A protein surface that mixes exposed hydrocarbon with charged side chains poses a double problem: a partner must cover the nonpolar groups without stripping the charges of water and leaving them unpaired. The site considered here, built from helices, strands and loops, belongs to a cyclic nucleotide-binding domain-containing protein from Chloroflexota. The partner is a 66-residue minibinder with two helices. All structures and all shifts in binding come from computation, not measurement.

Target sequence: MAEFVFIKDVSQLAPYPLFSRLNEEQLRKFYSICREETFLPGATLHQQGEPADHVFIILQGQVAEELVVGGRVLSPLKPLSAGDVTGCSALFPPNVHTCTARAITEVNSLVVDASKMRKLFDEDCEIARSFYRHVIGALHHRMRSLELIGAQKPSEN

Starting binder: MFDFSRAWAKFIEYLEEDLEELDEDDGFSDDPPDKKKKTKHVEELFQVAMHEFPKFFVVFQEYQNQ

The predicted pose of the binder on its target:
């Protein structure tokens, strides 16, 4: 039985904010270095401490990022969802995952080889800027959400 | 009490402002080497953000346990 493919035409990527500033040629270049993968609920996309060589771009579903520090498991309050990216540690030395990403629901993801991704970024810096704008903005949004939750717990006596 | 999350949020806002500046300058004829250099700077700062993000979770968890 043929495996389900979420993206049937590269133009389906354009609505995702990550790709919204890219023209069709740039979209085709990015998509050409990707594969699709489906993760069932509970599956691990990448694991903390393991070598990082792929970046994951969520097309559909929800992903929890988990961090083990001092034997304790920490998890962000808001899961990652469609358009979000995990595994960016694959792009930078020491190329080791700093957290675990686990599917909460069924997840359809683009999976991108980090070395090919770095090469593409060097060849077309507009693609790189679009990627970084999105991931930085998403990080900002998650930080603001944690700040608002923290403000609802005044325990500074 | 030190509020690490607020300092971190300010750092991320700084990165966003740098990117917005690069995009707004895109309304003119570009010099690819100049844009490439500025993009690499943002990448370096983002790498710093990525490495500091786990430290935020530790601070946040300690705050939640008070």
């Amino acid at each position: 039985m043929a495996e389900f493919v979420f993206i049937k035409d590269v133009s389906q990527l354009a609505p995702y904010p990550l790709f919204s500033r890219l023209n069709e040629e740039q979209l085709r270049k990015f998509y050409s270095i990707c594969r699709e993968e489906t993760f069932l609920p509970g599956a691990t996309l990448h694991q903390q401490g393991e070598p990082a060589d792929h970046v994951f771009i969520i097309l559909q579903g929800q992903v929890a990022e988990e961090l083990v520090v001092g034997g304790r498991v920490l998890s962000p309050l808001k899961p990652l969802s469609a358009g979000d990216v995990t595994g960016c540690s694959a792009l930078f030395p020491p190329n080791v995952h700093t957290c675990t990403a686990r599917a909460i629901t069924e997840v359809n993801s683009l999976v991108v080889d980090a070395s090919k991704m770095r090469k593409l970024f060097d060849e077309d810096c507009e693609i790189a800027r679009s990627f970084y704008r999105h991931v930085i903005g998403a990080l900002h949004h998650r930080m603001r959400s944690l700040e608002l939750i923290g403000a609802q717990k005044p325990s500074e006596n | 009490m030190f509020d690490f999350s607020r300092a971190w949020a300010k750092f991320i806002e700084y990165l966003e402002e740098d990117l917005e500046e690069l995009d707004e300058d895109d309304g003119f004829s570009d010099d690819p080497p100049d844009k490439k250099k500025k993009t690499k700077h943002v990448e370096e700062l983002f790498q710093v953000a990525m490495h500091e993000f786990p430290k935020f979770f530790v601070v946040f968890q300690e705050y939640q346990n008070q």

The starting design has no dependable modelled pose. It is the first reference, the best design so far, on which each variant is built and against which it is judged. Changes always refer to binder residues.

Versus the reference, the S5V and A9I variant is predicted to be the stronger binder. A defined complex emerges, in which the binder's Val5 rests on target Leu146 and Glu147, and its Ile9 on Met143, Arg144 and Glu147. The two positions lie one turn apart on the first helix, and their larger, nonpolar side chains plausibly form a ridge that fits along the target helix. Both changes are kept.

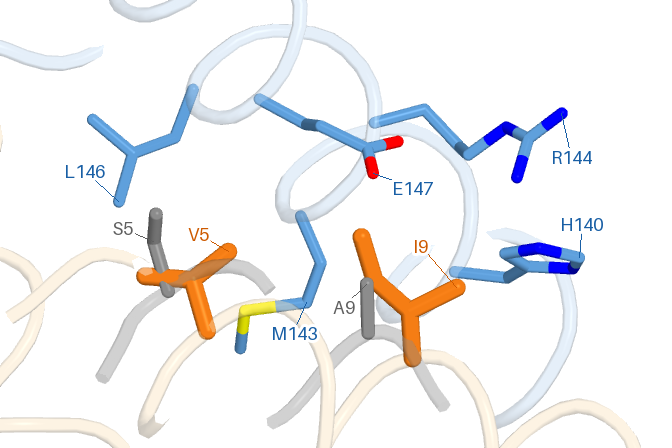
S5V and A9I beside target Met143, Arg144, Leu146 and Glu147, with old side chains gray, new ones orange and target residues blue. Only one of the repeated predictions is pictured each time, with dashes for its possible hydrogen bonds; the text follows the consensus of the predictions, so the two can differ.

If A49S, F53H and P54D go ahead, the reference is expected to remain the better binder. In its second helix, Ala49 grazes target Leu139, Phe53 lies against Leu77, Leu139, Arg142 and Met143, and Pro54 meets Leu67 and Thr98. The variant cannot be placed reliably. Three more polar side chains on a largely greasy surface may be too many, though their separate costs are unknown.

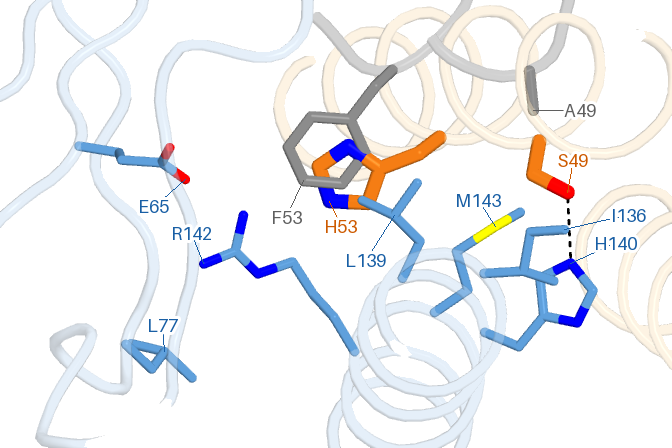
F53H and A49S near target Leu77, Leu139, Arg142 and Met143.

F2Y, H51L and F53M leave predicted binding about level with the reference. Tyr2 only brushes the target around Gly150, where Phe2 sits snugly. Leu51 gives up the histidine's hydrogen bond to the backbone of target Pro93, and Met53 retains only Leu139 among the phenylalanine's partners. The salt bridge from binder Glu13 to target Arg144 also goes. These losses do not explain the even result, and the reference stands.

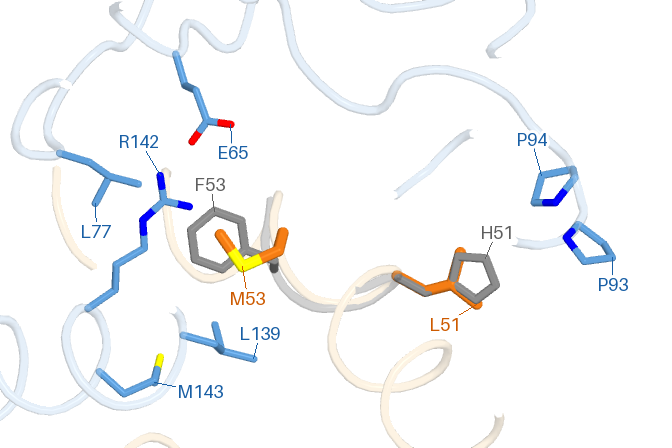
F53M and H51L with target Leu77, Pro93, Pro94 and Leu139.

Relative to the reference, V5F, F53P and Y63L are predicted to bind far worse. No trustworthy pose remains. Phenylalanine may crowd the space Val5 fills beside target Leu146, while leucine shortens the reach of Tyr63 toward Ile149, Gly150 and Lys153. Proline at 53 removes a well-packed ring and lacks the backbone NH that a helix uses for hydrogen bonding.

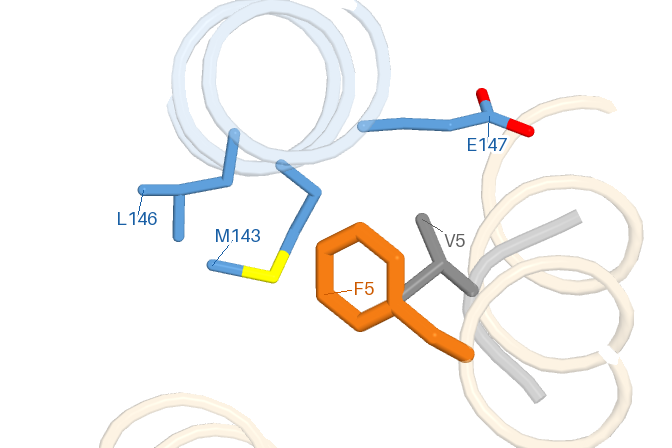
V5F beside target Met143, Leu146 and Glu147.

Incorporating F46M and F57R is expected to reduce affinity sharply. Both remove aromatic rings from the second helix. In the reference, Phe46 nestles among target Cys88, Phe92, Tyr132, Val135 and Ile136, and Phe57 spreads across Glu65, Glu66, Leu67, Pro76, Leu77 and Cys99. The variant has no settled pose, and either change could be responsible.

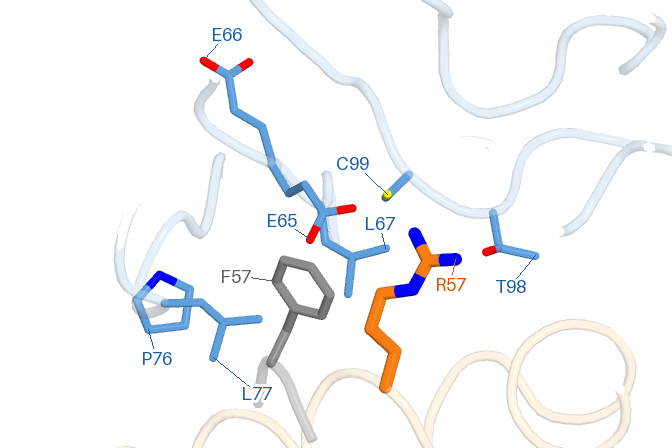
F57R near target Glu65, Leu67 and Leu77, with the variant laid onto the earlier design's pose.

The I9K, F46H and Q61D variant should, by prediction, bind much less tightly than the reference. Its position on the target is uncertain. Lysine at 9 would bring positive charge toward target Arg144, histidine at 46 would put a polar ring in a hydrophobic hollow, and aspartate would replace the glutamine lying on Leu74 with a shorter, charged group. Each is a plausible liability.

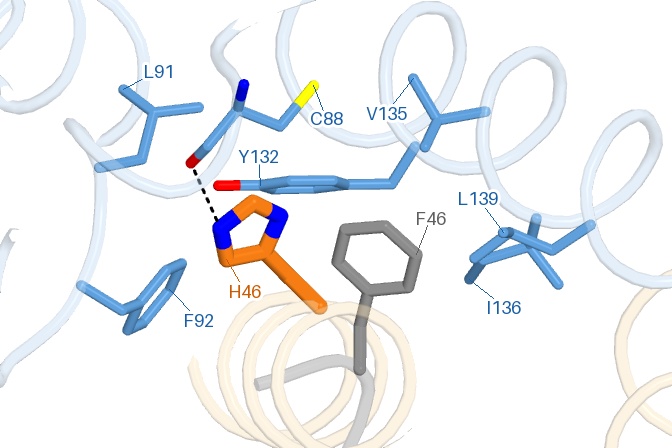
F46H among target Cys88, Phe92, Tyr132, Val135 and Ile136.

Versus the reference, the F2Y, Q47F and F57A variant is predicted to be the weaker binder. No clear complex is modelled. The binder's Gln47 touches target Phe92 and hydrogen-bonds to the backbone of Pro93, a bond that a phenylalanine side chain cannot make. Alanine at 57 leaves only a methyl group to cover a broad surface. Tyr2 has already appeared in a neutral variant, so suspicion falls more on the other two changes.

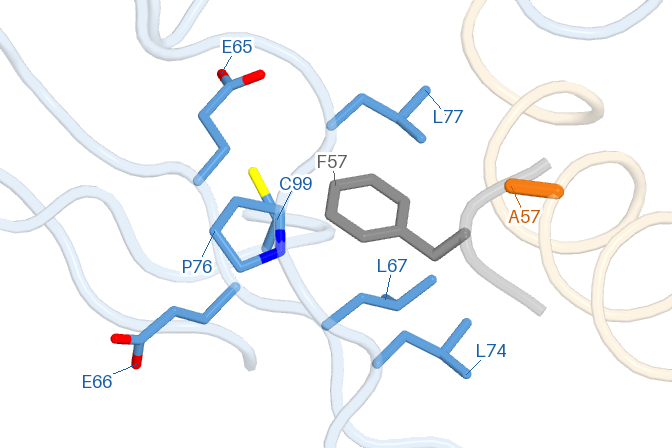
F57A facing target Glu65, Leu67, Pro76 and Leu77.

If I12P and L22I go ahead, the reference is expected to keep the advantage. Its Ile12 contacts target Leu139 and His140, and its Leu22 leans on Arg129. The variant's placement is unresolved. Proline in the middle of the first helix probably distorts the backbone, and isoleucine, branched close to the main chain, is a somewhat poorer helix former than leucine.

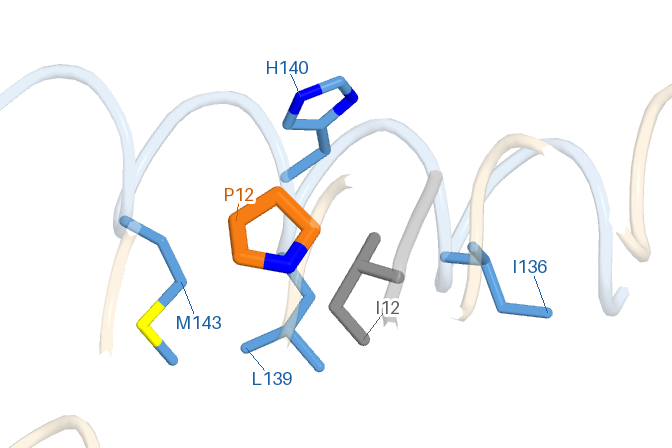
I12P near target Leu139 and His140, with the variant superposed on the earlier design's pose.

I12Y, F57K and V59F send predicted binding far below the reference. With no secure pose, the explanation rests on the old contacts. Bulky rings replace Ile12, close against target Leu139 and His140, and Val59, beside Leu146, so crowding is possible on both helices. Lysine meanwhile removes the flat face that Phe57 presents to the target.

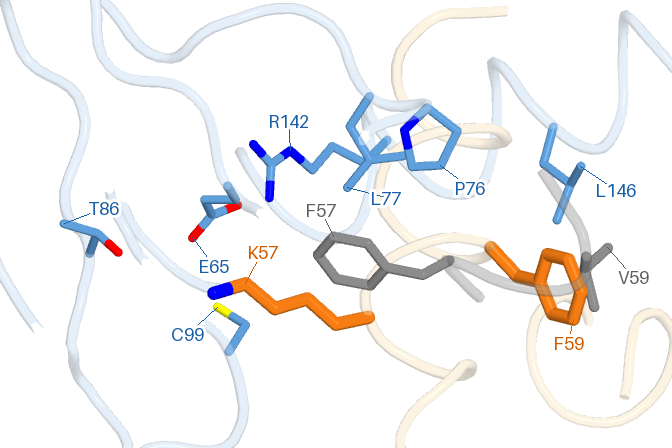
F57K and V59F near target Glu65, Leu77 and Leu146, with the variant laid onto the earlier design's pose.

Relative to the reference, L15E, F46Y and V58I are predicted to bind much worse. The model loses its definite orientation. Glutamate puts a charge where Leu15 covers target Ile136, and tyrosine adds a hydroxyl to the enclosed ring at 46. Val58 merely skims Val69 and Leu74, making its replacement a less obvious cause. Three substitutions of binder Phe46 have now accompanied large losses, although none is tested alone.

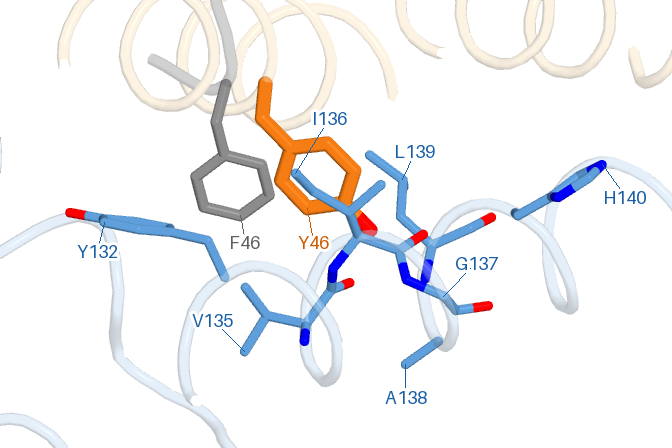
F46Y near target Tyr132, Val135 and Ile136, with the variant superposed on the earlier design's pose.

Incorporating F60K and Q66F is expected to lower affinity greatly. The binder's Phe60 covers target Pro76, Leu77 and Leu146, a nonpolar patch ill suited to lysine's charge. Gln66, in the terminal loop, makes a hydrogen bond to target Lys153 that a phenyl ring cannot reproduce. No reliable pose is available to tell these costs apart.

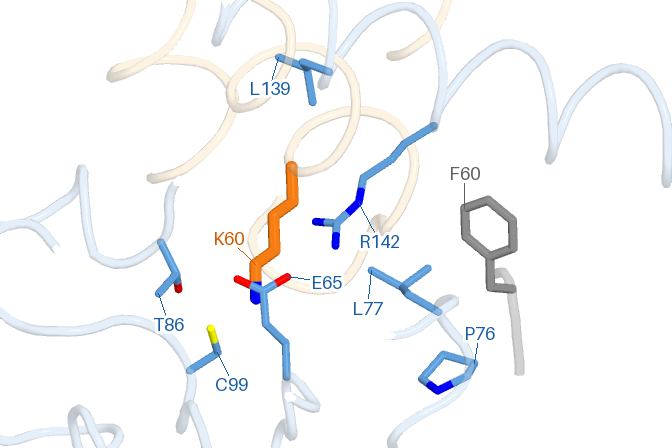
F60K near target Pro76 and Leu77, with the variant laid onto the earlier design's pose.

The K40E and Y63W variant should, in the model, bind less tightly than the reference. Binder Lys40 forms a salt bridge with target Asp122, so reversing its charge probably turns attraction into repulsion. Tryptophan may also fit less well than Tyr63 against Ile149, Gly150 and Lys153, but the variant's pose is too uncertain to show this.

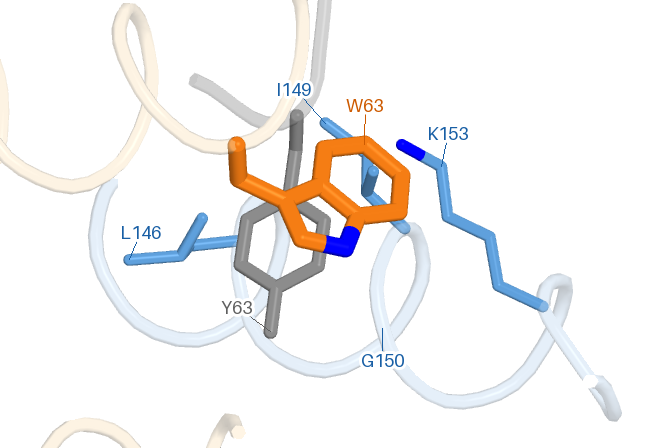
Y63W near target Ile149, Gly150 and Lys153, with the variant superposed on the earlier design's pose.

Versus the reference, the E16K and F57N variant is predicted to be by far the weaker binder. It has no well-defined placement. Binder Glu16 lies on target Ile136 and hydrogen-bonds to His140, and lysine would alter both the charge and the bonding preference there. Asparagine at 57 is probably too short and polar to cover Leu67 and Leu77.

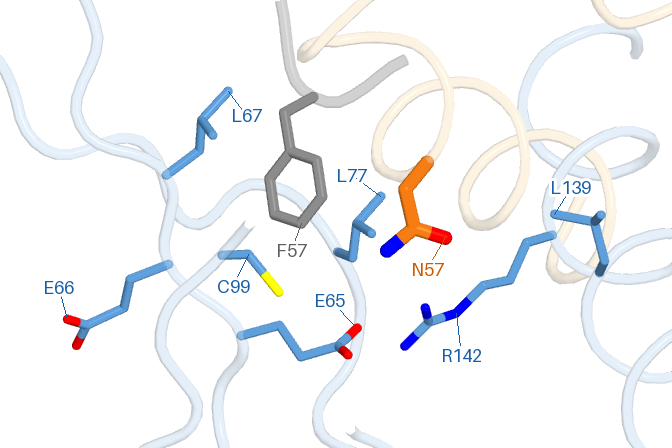
F57N near target Glu65, Leu67 and Leu77, with the variant laid onto the earlier design's pose.

If D23W, F56I and F57R go ahead, the reference is expected to be outperformed. Trp23 trades the aspartate's salt bridges with target Arg21, Arg129 and Arg133 for packing on Arg21, Arg129 and Ser130. Ile56 keeps the contact with Met143. Arg57 lays its long chain on Leu67 and Leu77 and hydrogen-bonds to the backbone of Ser75, as binder Gln61 now also does, while binder Ile12 gains Met143.

Arginine at 57 is therefore acceptable in this setting, which suggests that F46M contributed to the earlier loss in which both appeared. All three changes are kept, with no way to divide the credit.

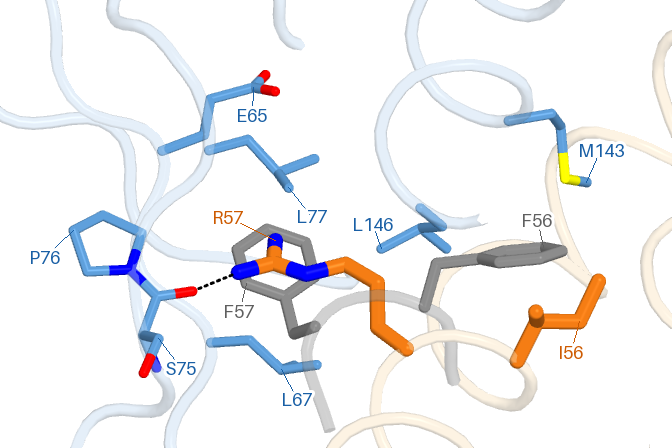
F57R and F56I with target Leu67, Ser75, Leu77 and Met143.

E20I, E43Y and F53M bring predicted binding steeply down from the new reference. No credible pose survives. Binder Glu20 pairs with target Arg21 and Arg133, Glu43 rests on Phe92 and hydrogen-bonds to Tyr132, and Phe53 now reaches Leu146 as well as its earlier partners. Since Met53 has been tolerated once, the lost glutamates are the likelier cause, particularly with the acid at 23 already gone.

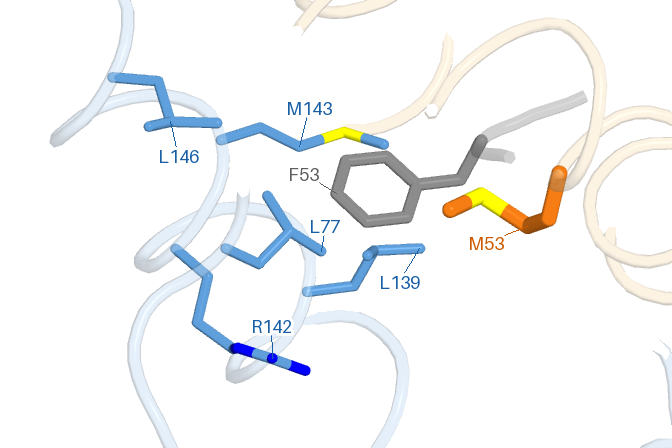
F53M among target Leu77, Leu139, Arg142, Met143 and Leu146.

Relative to the reference, P54D and F60L are predicted to bind better. Pro54 only just reaches target Leu67 and Thr98, whereas Asp54 hydrogen-bonds to Thr98 and restores a backbone NH to the helix. Leu60 stays on Leu146 but releases Ile149 and Gly150. Contacts shift on the first helix too: Val5 gains Met143 and Trp8 gains Leu139 and His140, while Phe2 leaves Gly150, and Arg6 and Ile9 leave Glu147.

The binder may simply seat better overall. The earlier setback involving P54D now seems more likely to reflect its companions, A49S and F53H. Both changes carry forward.

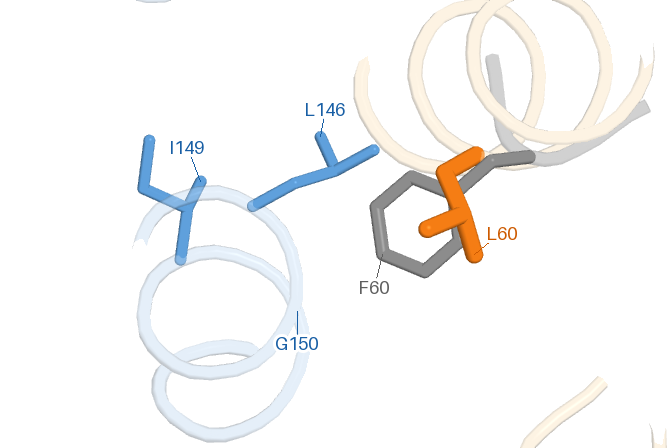
F60L beside target Leu146, Ile149 and Gly150.

Incorporating I12A, W23D and M50L is expected to boost affinity. Ala12 keeps the isoleucine's contacts with target Ile136 and His140, and Leu50 keeps the methionine's with Cys88 and Phe92. Asp23 recovers salt bridges to Arg21, Arg129 and Arg133, a natural match for that positive cluster, which hints that tryptophan was not the source of the earlier gain.

Elsewhere, binder Trp8 reaches Ile136, Leu22 packs against Arg129 and Thr39 hydrogen-bonds to it. Glu16 loses Ile136, and Gln47 loses its bond to Pro93. The three changes are retained as a group.

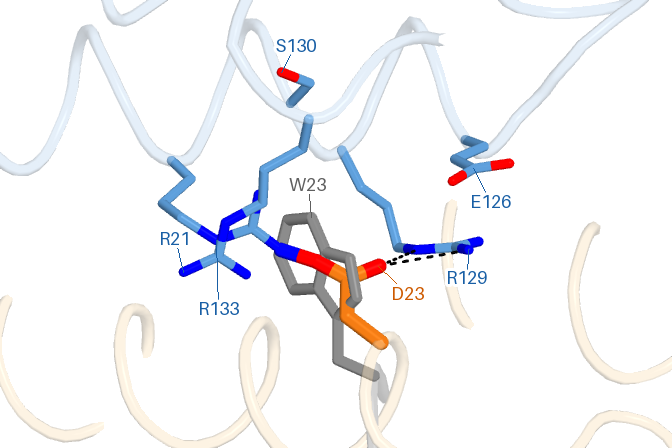
W23D facing target Arg21, Arg129 and Arg133.

This variant is the best of the series, with a confidently modelled interface and far better predicted binding than the start. It carries S5V, A9I, I12A, M50L, P54D, F56I, F57R and F60L.

Final binder: MFDFVRAWIKFAEYLEEDLEELDEDDGFSDDPPDKKKKTKHVEELFQVALHEFDKIRVVLQEYQNQ

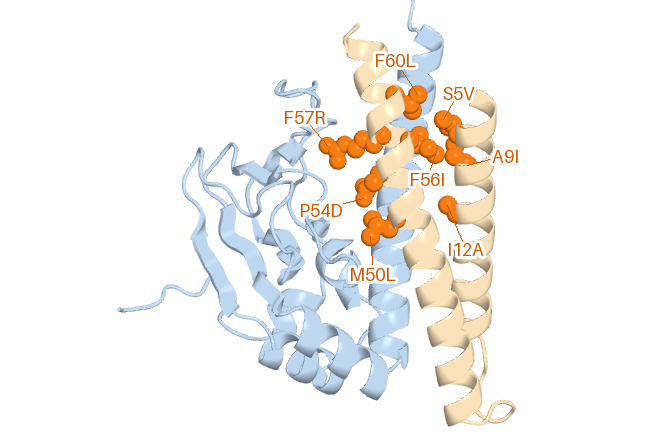
The final complex, with the target pale blue, the binder pale orange and side chains that differ from the start as orange spheres.

The predictions favor a nonpolar face laid along the target's helical stretch from Tyr132 to Leu146. On the binder's first helix, this means branched aliphatic groups at 5 and 9, tryptophan at 8, a compact residue at 12 and leucine at 15. On the second, it means phenylalanine at 46 and preferably at 53, with aliphatic groups at 50, 56 and 60.

Around this core, the models favor complementary polar groups: binder acids at 13, 20 and 23 for the target's arginines, Lys40 for Asp122, and Glu16, Glu43 and Asp54 for hydrogen bonds to His140, Tyr132 and Thr98. Position 57 suits a side chain with reach, such as the arginine that finally pairs with target Glu65. Because every variant combines changes, these preferences remain inferences. The predictions argue against replacing Phe46, putting charges on the hydrophobic face, reversing paired charges, crowding positions 5 and 12 with rings, and introducing proline within either helix.